Interviewer: The target is the bacterial CRISPR-associated endoribonuclease Cas2, with this sequence: MQYSGYRLLWLQVLFDLPVVNKEQRKRASDFRNNLLDLGFSMAQFSVYMRHCKGREEAETFIKKIEKYMPDQGTVHMLVITDKQYESIKTFYCGTKSRLKSPDQLLLF

The starting design is a 76-residue minibinder: SEEEEFEEEAEELEEEIDDLIDKILKKAPEEYGIVKRILEVLWEAQEEFEKDPKGSLAVFRALVEILQRILDRINQ

Structure prediction before any mutation:
């Protein structure tokens, strides 16, 4: 019997959906909103993650997401362990790492 | 109510942002990369709206101005 934390998993969804016209932008927004409703949160643009209590829960959410899969673009789904999640290295590159105020945006 | 006013302004700004994006991409498809970065900022502000509606509205207004500058440059 295993007691280890590897039963705690993260489901990562990465998508690159077309956003050229209004219909495409709405479908991309709807897909994003479906992920939010399923308890995912944004790690960075088009990269969403949800903590899962084991592989069965991760597979359940994968099946749910497949029902809402858009007919255009690319979607990747990856299951990683808590240890892999904790090992993610994050770098903020460029002159602005995050836009938090309108004054900073207007300097654009 | 003040909350209803914030929501109404947000909807108007979001529609204007989408309309400006549509105009930009129809005329200058090469701006697609910039537009994707702008959508990232928009979506982040949308997620923060309930917690900080004034901050998100200010971001939406700034995005309208940025998009208008891009469109003006394209139209030169």
């Amino acid at each position: 019997m295993q007691y280890s934390g590897y039963r705690l998993l993260w489901l990562q969804v990465l998508f690159d959906l077309p956003v050229v016209n209004k219909e495409q932008r709405k479908r991309a927004s709807d897909f994003r909103n479906n992920l939010l409703d399923l308890g995912f949160s944004m790690a960075q643009f088009s990269v969403y993650m949800r903590h899962c209590k084991g592989r069965e829960e991760a597979e359940t959410f994968i099946k749910k997401i497949e029902k809402y899969m858009p007919d255009q673009g690319t979607v990747h789904m990856l299951v990683i362990t808590d240890k892999q999640y904790e090992s993610i290295k994050t770098f903020y590159c460029g002159t602005k790492s995050r836009l938090k105020s309108p004054d900073q945006l207007l300097l654009f | 109510s003040e909350e209803e006013e914030f929501e109404e302004e947000a909807e108007e700004l979001e529609e204007e942002i989408d309309d400006l994006i549509d105009k930009i991409l129809k005329k200058a498809p090469e701006e697609y990369g910039i537009v994707k970065r702008i959508l990232e900022v928009l979506w982040e502000a949308q997620e923060e709206f309930e917690k900080d509606p004034k901050g998100s509205l200010a971001v939406f207004r700034a995005l309208v101005e940025i998009l208008q500058r891009i469109l003006d440059r394209i139209n030169q």

How does it sit on the target?

Designer: The structures and effects on binding described here all come from computer prediction, with no laboratory measurement behind them. On the binder's first helix, Asp18, Asp19 and Asp22 face target Lys22 and Arg25. Along its second, Tyr32 meets target Val19 and Val20, Lys36 pairs with target Asp16, and Trp43 lies among target Phe15, Ala28, Arg32 and Phe45. Its third helix rests against target Pro102, Leu105 and Leu106.

Interviewer: What does Glu44Ala+Glu47Asp do to the binder?

Designer: It is favored by the calculation. On the second helix, Ala44 gives up a salt bridge to target Arg98, keeps target Met42 and adds target Phe45. Asp47 still pairs with target Arg32 but leaves target Leu36. Shorter side chains may fit this partly hydrophobic surface better, though neither change is isolated. This mutant becomes the parent sequence, the design that new mutants are built on and compared with.

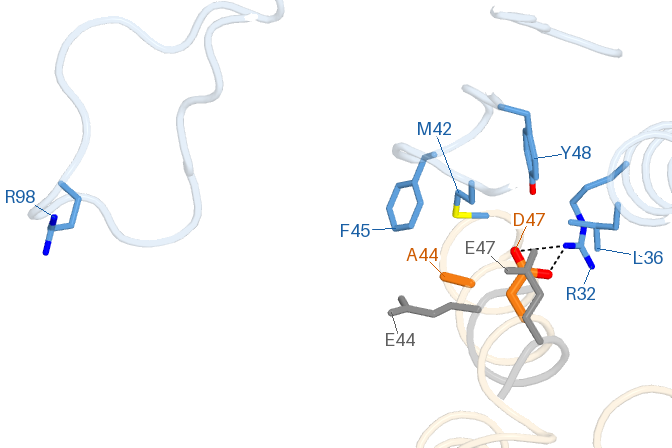
Glu44Ala+Glu47Asp is shown near target Arg32, Met42, Phe45 and Arg98, with old side chains gray, new ones orange and target residues blue. Throughout, dashed lines are the polar contacts of just the one model drawn; some don't hold up in repeat predictions, and the text doesn't count them.

Interviewer: How about Asp22Tyr+Glu40Ile?

Designer: That is a large predicted loss, and the binder cannot be placed reliably. In the parent sequence, Asp22 pairs with target Arg25 and Glu40 lies against target Phe45. Tyrosine cannot supply that salt bridge, a possible cause, but isoleucine may contribute too.

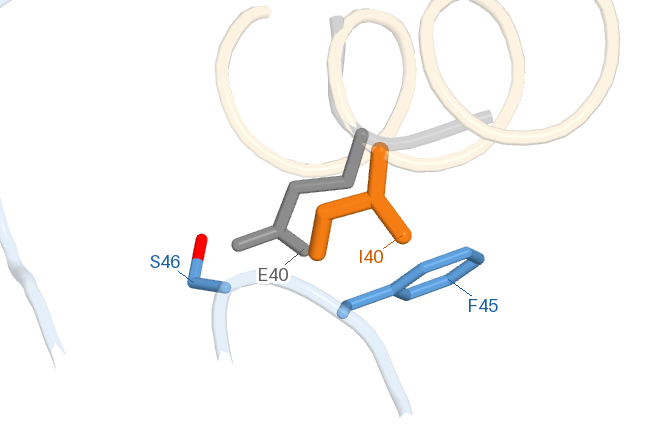
Glu40Ile is laid onto the parent pose beside target Phe45 and Ser46.

Interviewer: And Asp18Trp+Trp43Glu?

Designer: It is strongly disfavored, with no dependable binding arrangement. Asp18 normally bridges target Lys22 and Arg25, while Trp43 contacts target Phe15, Ala28 and Arg32. The mutant removes a charge from a basic patch and puts one on a partly nonpolar surface. Either could be costly.

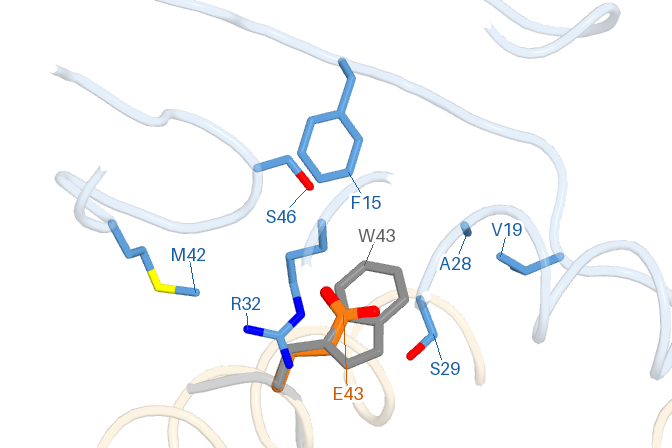
Trp43Glu is laid onto the parent pose among target Phe15, Ala28 and Arg32.

Interviewer: What happens with Leu25Tyr+Tyr32Val?

Designer: The calculation disfavors it. Tyr25, on the first helix, keeps leucine's contact with target Val20 and adds target Val19. Val32, however, loses tyrosine's packing against both and its hydrogen bond to the backbone of target Val19. A ring at position 25 apparently cannot replace the one at 32 on this target loop.

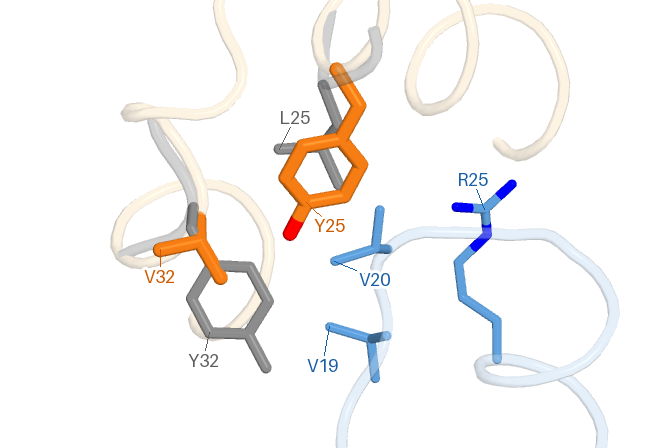
Leu25Tyr+Tyr32Val appears by target Val19, Val20 and Arg25, with the old binder laid onto the new pose.

Interviewer: What about Val41Leu+Trp43Tyr?

Designer: It gives a predicted loss. Where Val41 sits against target Phe45, leucine only grazes that residue and target Leu105. Tyr43 keeps target Arg32 but loses target Phe15 and Ala28, suggesting that the smaller ring covers too little of the site.

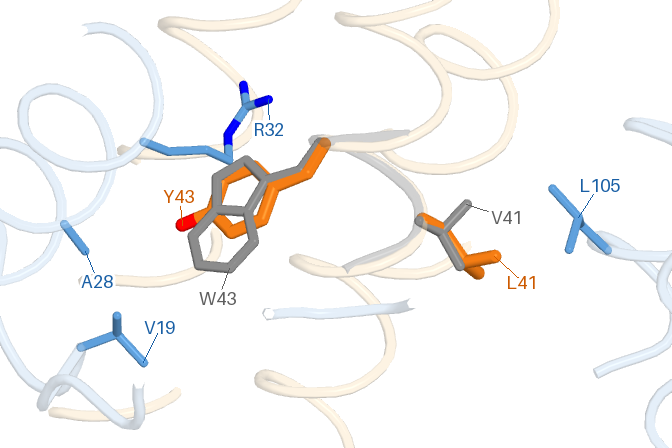
Val41Leu+Trp43Tyr appears by target Ala28, Arg32 and Leu105, with the old binder laid onto the new pose.

Interviewer: How does Trp43Thr+Asp47Val fare?

Designer: The predicted loss is large, and the binder's placement becomes uncertain. Both original residues engage target Arg32, one by packing and one by charge. Two small, uncharged side chains probably replace neither interaction.

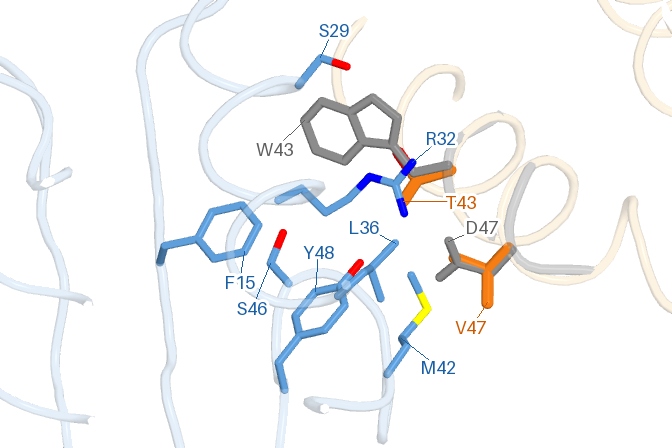
Trp43Thr+Asp47Val is laid onto the parent pose near target Phe15, Arg32 and Leu36.

Interviewer: And Trp43Tyr+Asp47Glu?

Designer: This mutant is disfavored. Tyr43 touches target Arg32 and Phe45 but again misses target Phe15 and Ala28. Glu47 trades the salt bridge for contact with target Leu36 and Met42. Both Tyr43 mutants fall behind, which points to a preference for tryptophan, although each carries another change.

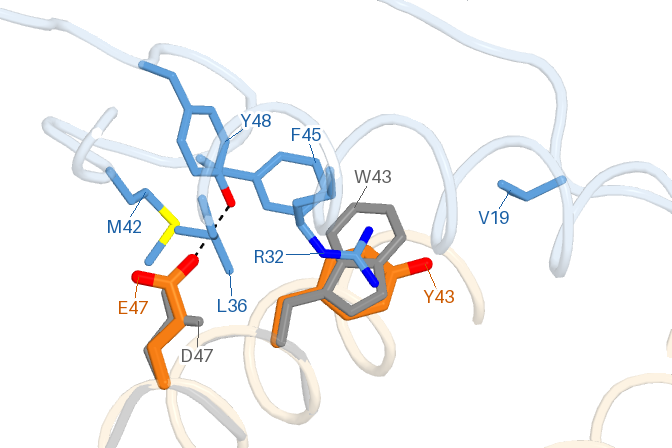
Trp43Tyr+Asp47Glu appears by target Arg32, Leu36, Met42 and Phe45, with the old binder laid onto the new pose.

Interviewer: What comes of Asp18Trp+Leu39Arg?

Designer: The calculation strongly disfavors it and finds no trustworthy pose. Leu39, on the second helix, normally lies against target Val19 and Arg25. Arginine there would bring positive charge toward target Arg25 just as Asp18's negative charge disappears, so repulsion is plausible.

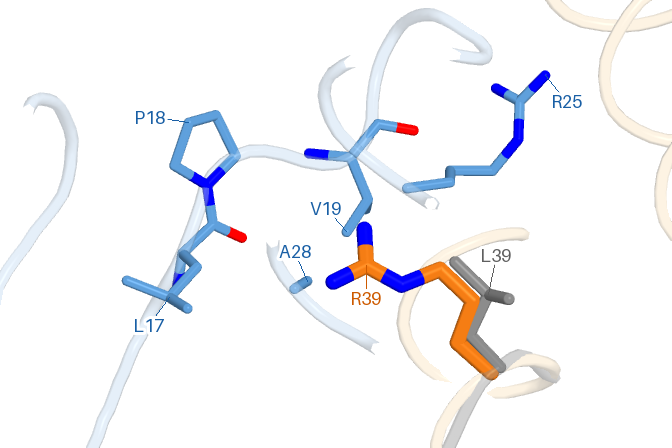
Leu39Arg is laid onto the parent pose near target Val19, Arg25 and Ala28.

Interviewer: What about Lys36Phe+Trp43Gln?

Designer: It is a large predicted loss, again without a reliable complex. Phenylalanine cannot reproduce Lys36's salt bridge to target Asp16, and glutamine lacks tryptophan's broad ring surface. Their shares of the loss cannot be separated.

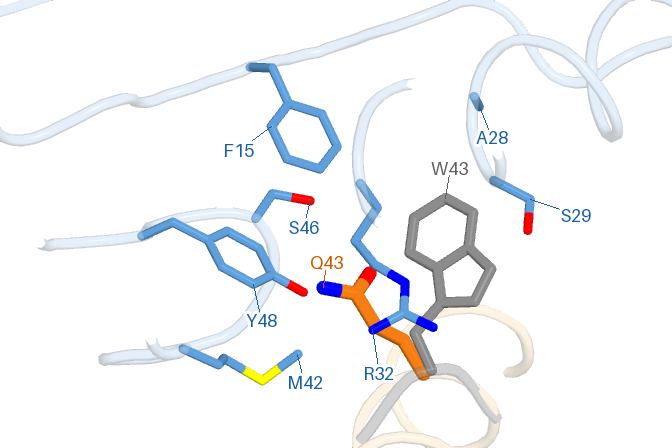
Trp43Gln is laid onto the parent pose among target Phe15, Ala28 and Arg32.

Interviewer: How does Glu40Asn+Ala62Arg compare?

Designer: It brings a predicted gain. Asn40 stays against target Phe45 and adds a hydrogen bond to target Ser46. On the third helix, where Ala62 has no consistent partner in the parent sequence, arginine reaches target Pro102 and forms a salt bridge with target Asp103. Either new polar contact could help, and both changes join the parent sequence.

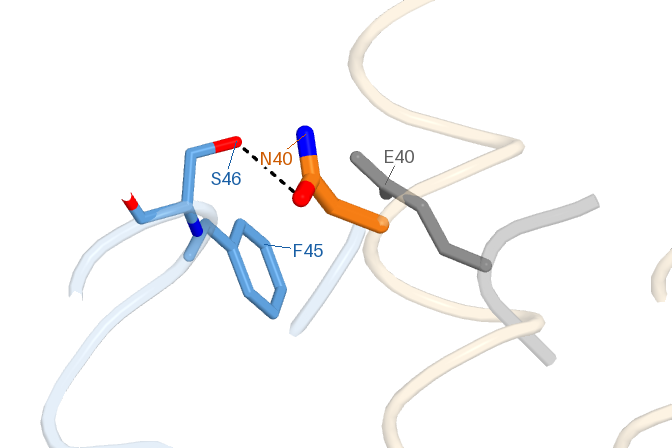
Glu40Asn is shown beside target Phe45 and Ser46.

Interviewer: And Lys36Ala+Arg37Gly?

Designer: That is heavily disfavored. Ala36 loses the salt bridge to target Asp16, and Gly37 loses arginine's packing against target Phe108 and its hydrogen bond to that residue's backbone. Neither replacement holds a contact, and glycine may also destabilize the second helix.

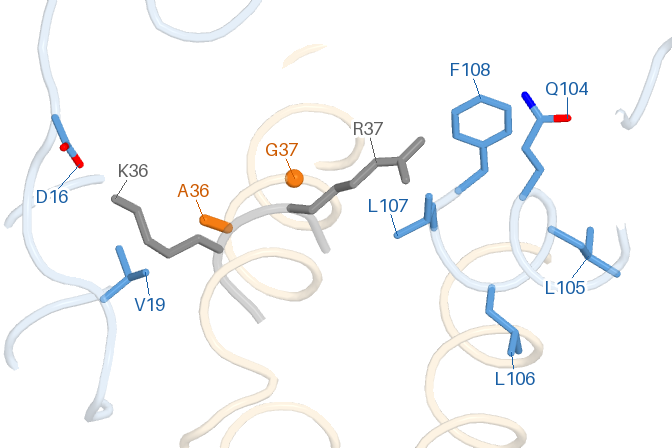
Lys36Ala+Arg37Gly is shown with target Asp16, Val19, Leu105 and Phe108.

Interviewer: What does Asp19Glu+Asp47Tyr do?

Designer: Predicted binding is about unchanged, so the parent sequence stays. Glu19 loses the salt bridge to target Lys22. Tyr47 loses the one to target Arg32, but lies against target Asn33 and Leu36 and hydrogen-bonds to target Asp37. The new contacts may offset the old, so neither bridge looks indispensable.

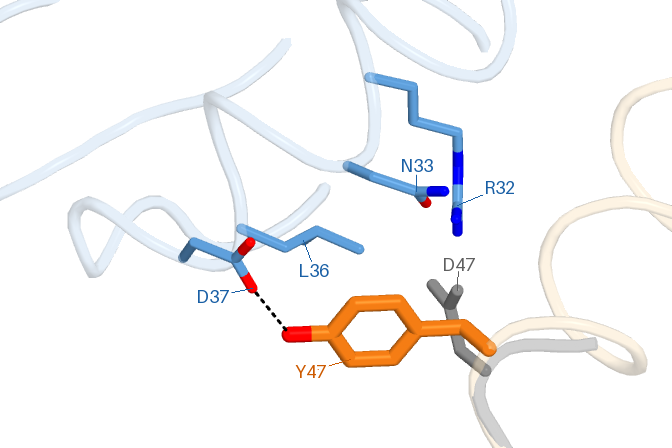
Asp47Tyr appears by target Arg32, Asn33, Leu36 and Asp37, with the old binder laid onto the new pose.

Interviewer: How about Arg62Ala+Ile74Val?

Designer: It comes out as a predicted loss. Ala62 still touches target Pro102 but cannot pair with target Asp103. Position 74 has no lasting target contact with either side chain, so the missing salt bridge is the likelier cause, though an effect within the binder remains possible.

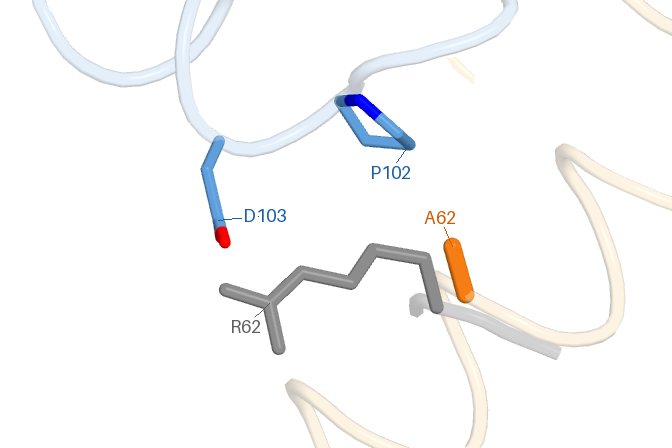
Arg62Ala is shown beside target Pro102 and Asp103.

Interviewer: And Gly33Tyr+Arg69Glu?

Designer: The calculation favors it, and both changes enter the parent sequence. Neither position, on the second and third helices respectively, consistently touches the target before or after. Elsewhere, binder Arg37 gains contact with target Phe45, and binder Asn40 loses a hydrogen bond to target Ser46 while still bonding to its backbone. The contacts do not clearly explain the gain.

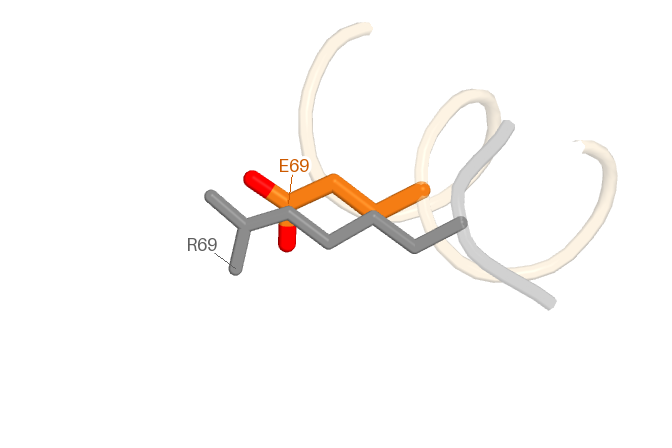
Arg69Glu is shown with no target residue near enough to draw.

Interviewer: What happens with Asp22Glu+Arg37Tyr?

Designer: The result is a large predicted loss. Glu22 keeps aspartate's contacts and adds a hydrogen bond to the backbone of target Lys22. Tyr37 still meets target Phe45 and Phe108 but loses arginine's hydrogen bond to the backbone of target Leu105. That suggests packing alone is insufficient at position 37, although Glu22 may share the cost.

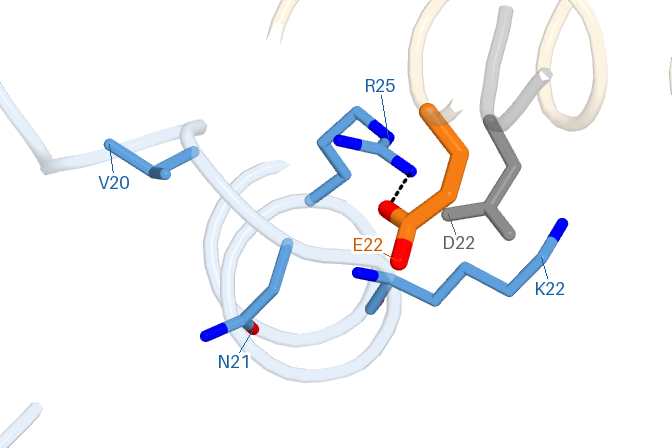
Asp22Glu is shown near target Val20, Asn21, Lys22 and Arg25.

Interviewer: How does Ile34Thr+Asn40Glu fare?

Designer: It is disfavored by the calculation. Thr34, on the second helix, loses isoleucine's contact with target Leu106. Glu40 still meets target Phe45 and hydrogen-bonds to target Ser46, but no longer to its backbone. This mutant alone cannot tell us which matters.

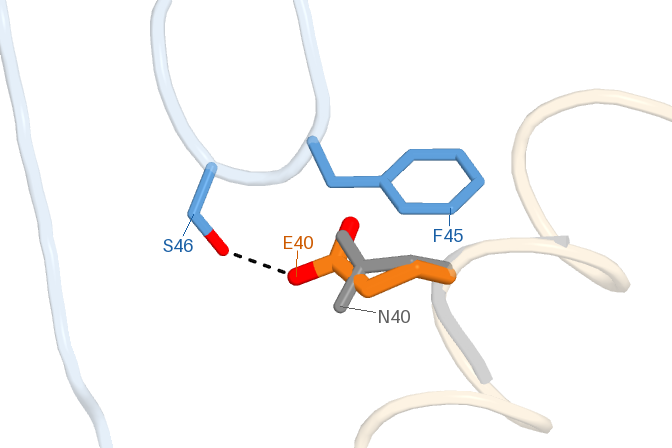
Asn40Glu is shown beside target Phe45 and Ser46.

Interviewer: What about Ile34Thr+Arg73Lys?

Designer: The prediction is essentially neutral, and the parent sequence is kept. Thr34 again lets go of target Leu106, while position 73, on the third helix, has no regular target partner either way. The Ile34 contact therefore seems dispensable, making Asn40Glu the likelier source of the previous loss.

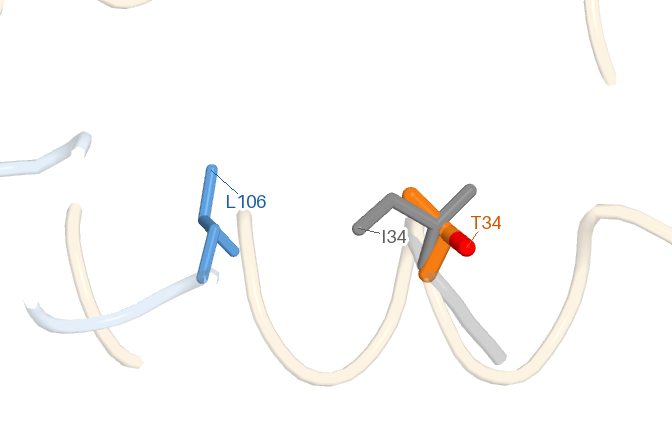
Ile34Thr is shown beside target Leu106.

Interviewer: And Val41Ala+Arg73Lys?

Designer: That is a predicted loss. Val41 fits among target Phe45, Pro102 and Leu105, whereas alanine only brushes the phenylalanine. Lys73 again has no steady partner and also appears in the neutral mutant, so reduced hydrophobic packing at position 41 is the probable cause.

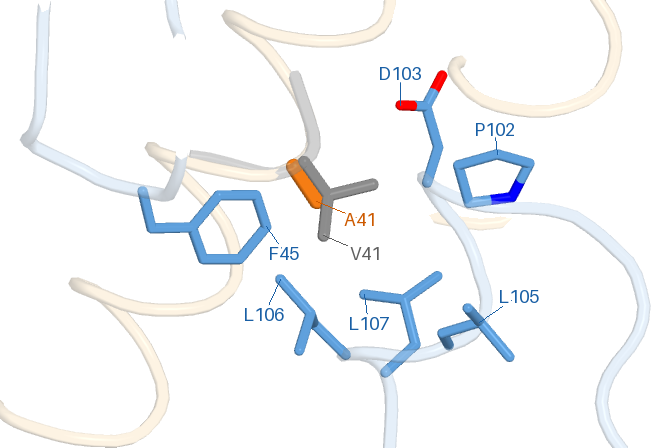
Val41Ala is shown among target Phe45, Pro102 and Leu105.

Interviewer: Which design comes out best overall?

Designer: The one carrying Gly33Tyr+Glu40Asn+Glu44Ala+Glu47Asp+Ala62Arg+Arg69Glu. It shows a large predicted gain over the start, and its interface is modelled with confidence. Its sequence is: SEEEEFEEEAEELEEEIDDLIDKILKKAPEEYYIVKRILNVLWAAQDEFEKDPKGSLAVFRRLVEILQEILDRINQ

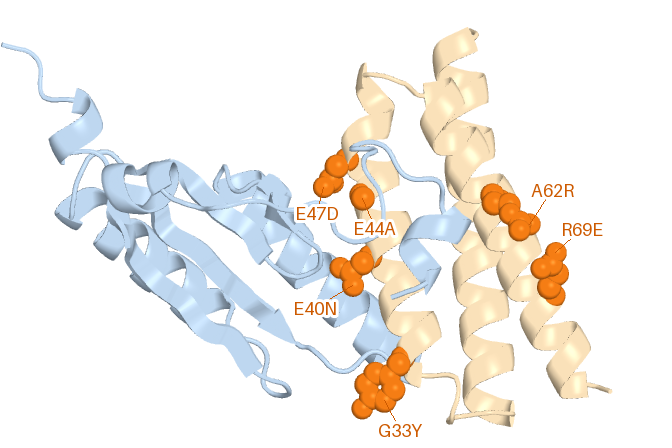
The whole final complex shows the target in pale blue, the binder in pale orange and side chains that differ from the start as orange spheres.

Interviewer: So what does this target want from a binder?

Designer: Because the changes come in pairs, preferences at single positions are inferences. The predictions favor an interface centered on the second helix, with tryptophan at 43 covering target Phe15, Ala28 and Arg32. Around it, they favor valine at 41 against target Phe45, Pro102 and Leu105, and leucine at 39 and tyrosine at 32 against target Val19. Small alanine suits position 44, beside target Met42.

For polar contacts, they favor lysine at 36 for target Asp16, arginine at 37 for the backbone of target Leu105, and asparagine at 40 for the backbone of target Ser46. On the flanking helices, they favor aspartates at 18 and 22 facing target Lys22 and Arg25, and arginine at 62 facing target Asp103. Binder positions 19, 34, 47 and 73 appear more tolerant.

What the predictions disfavor is replacing the binder's Trp43, even with tyrosine, making its Val41 larger or smaller, or shrinking its Tyr32. They also weigh against removing the charges at 18, 22, 36 and 37, or placing a positive side chain at 39 beside target Arg25.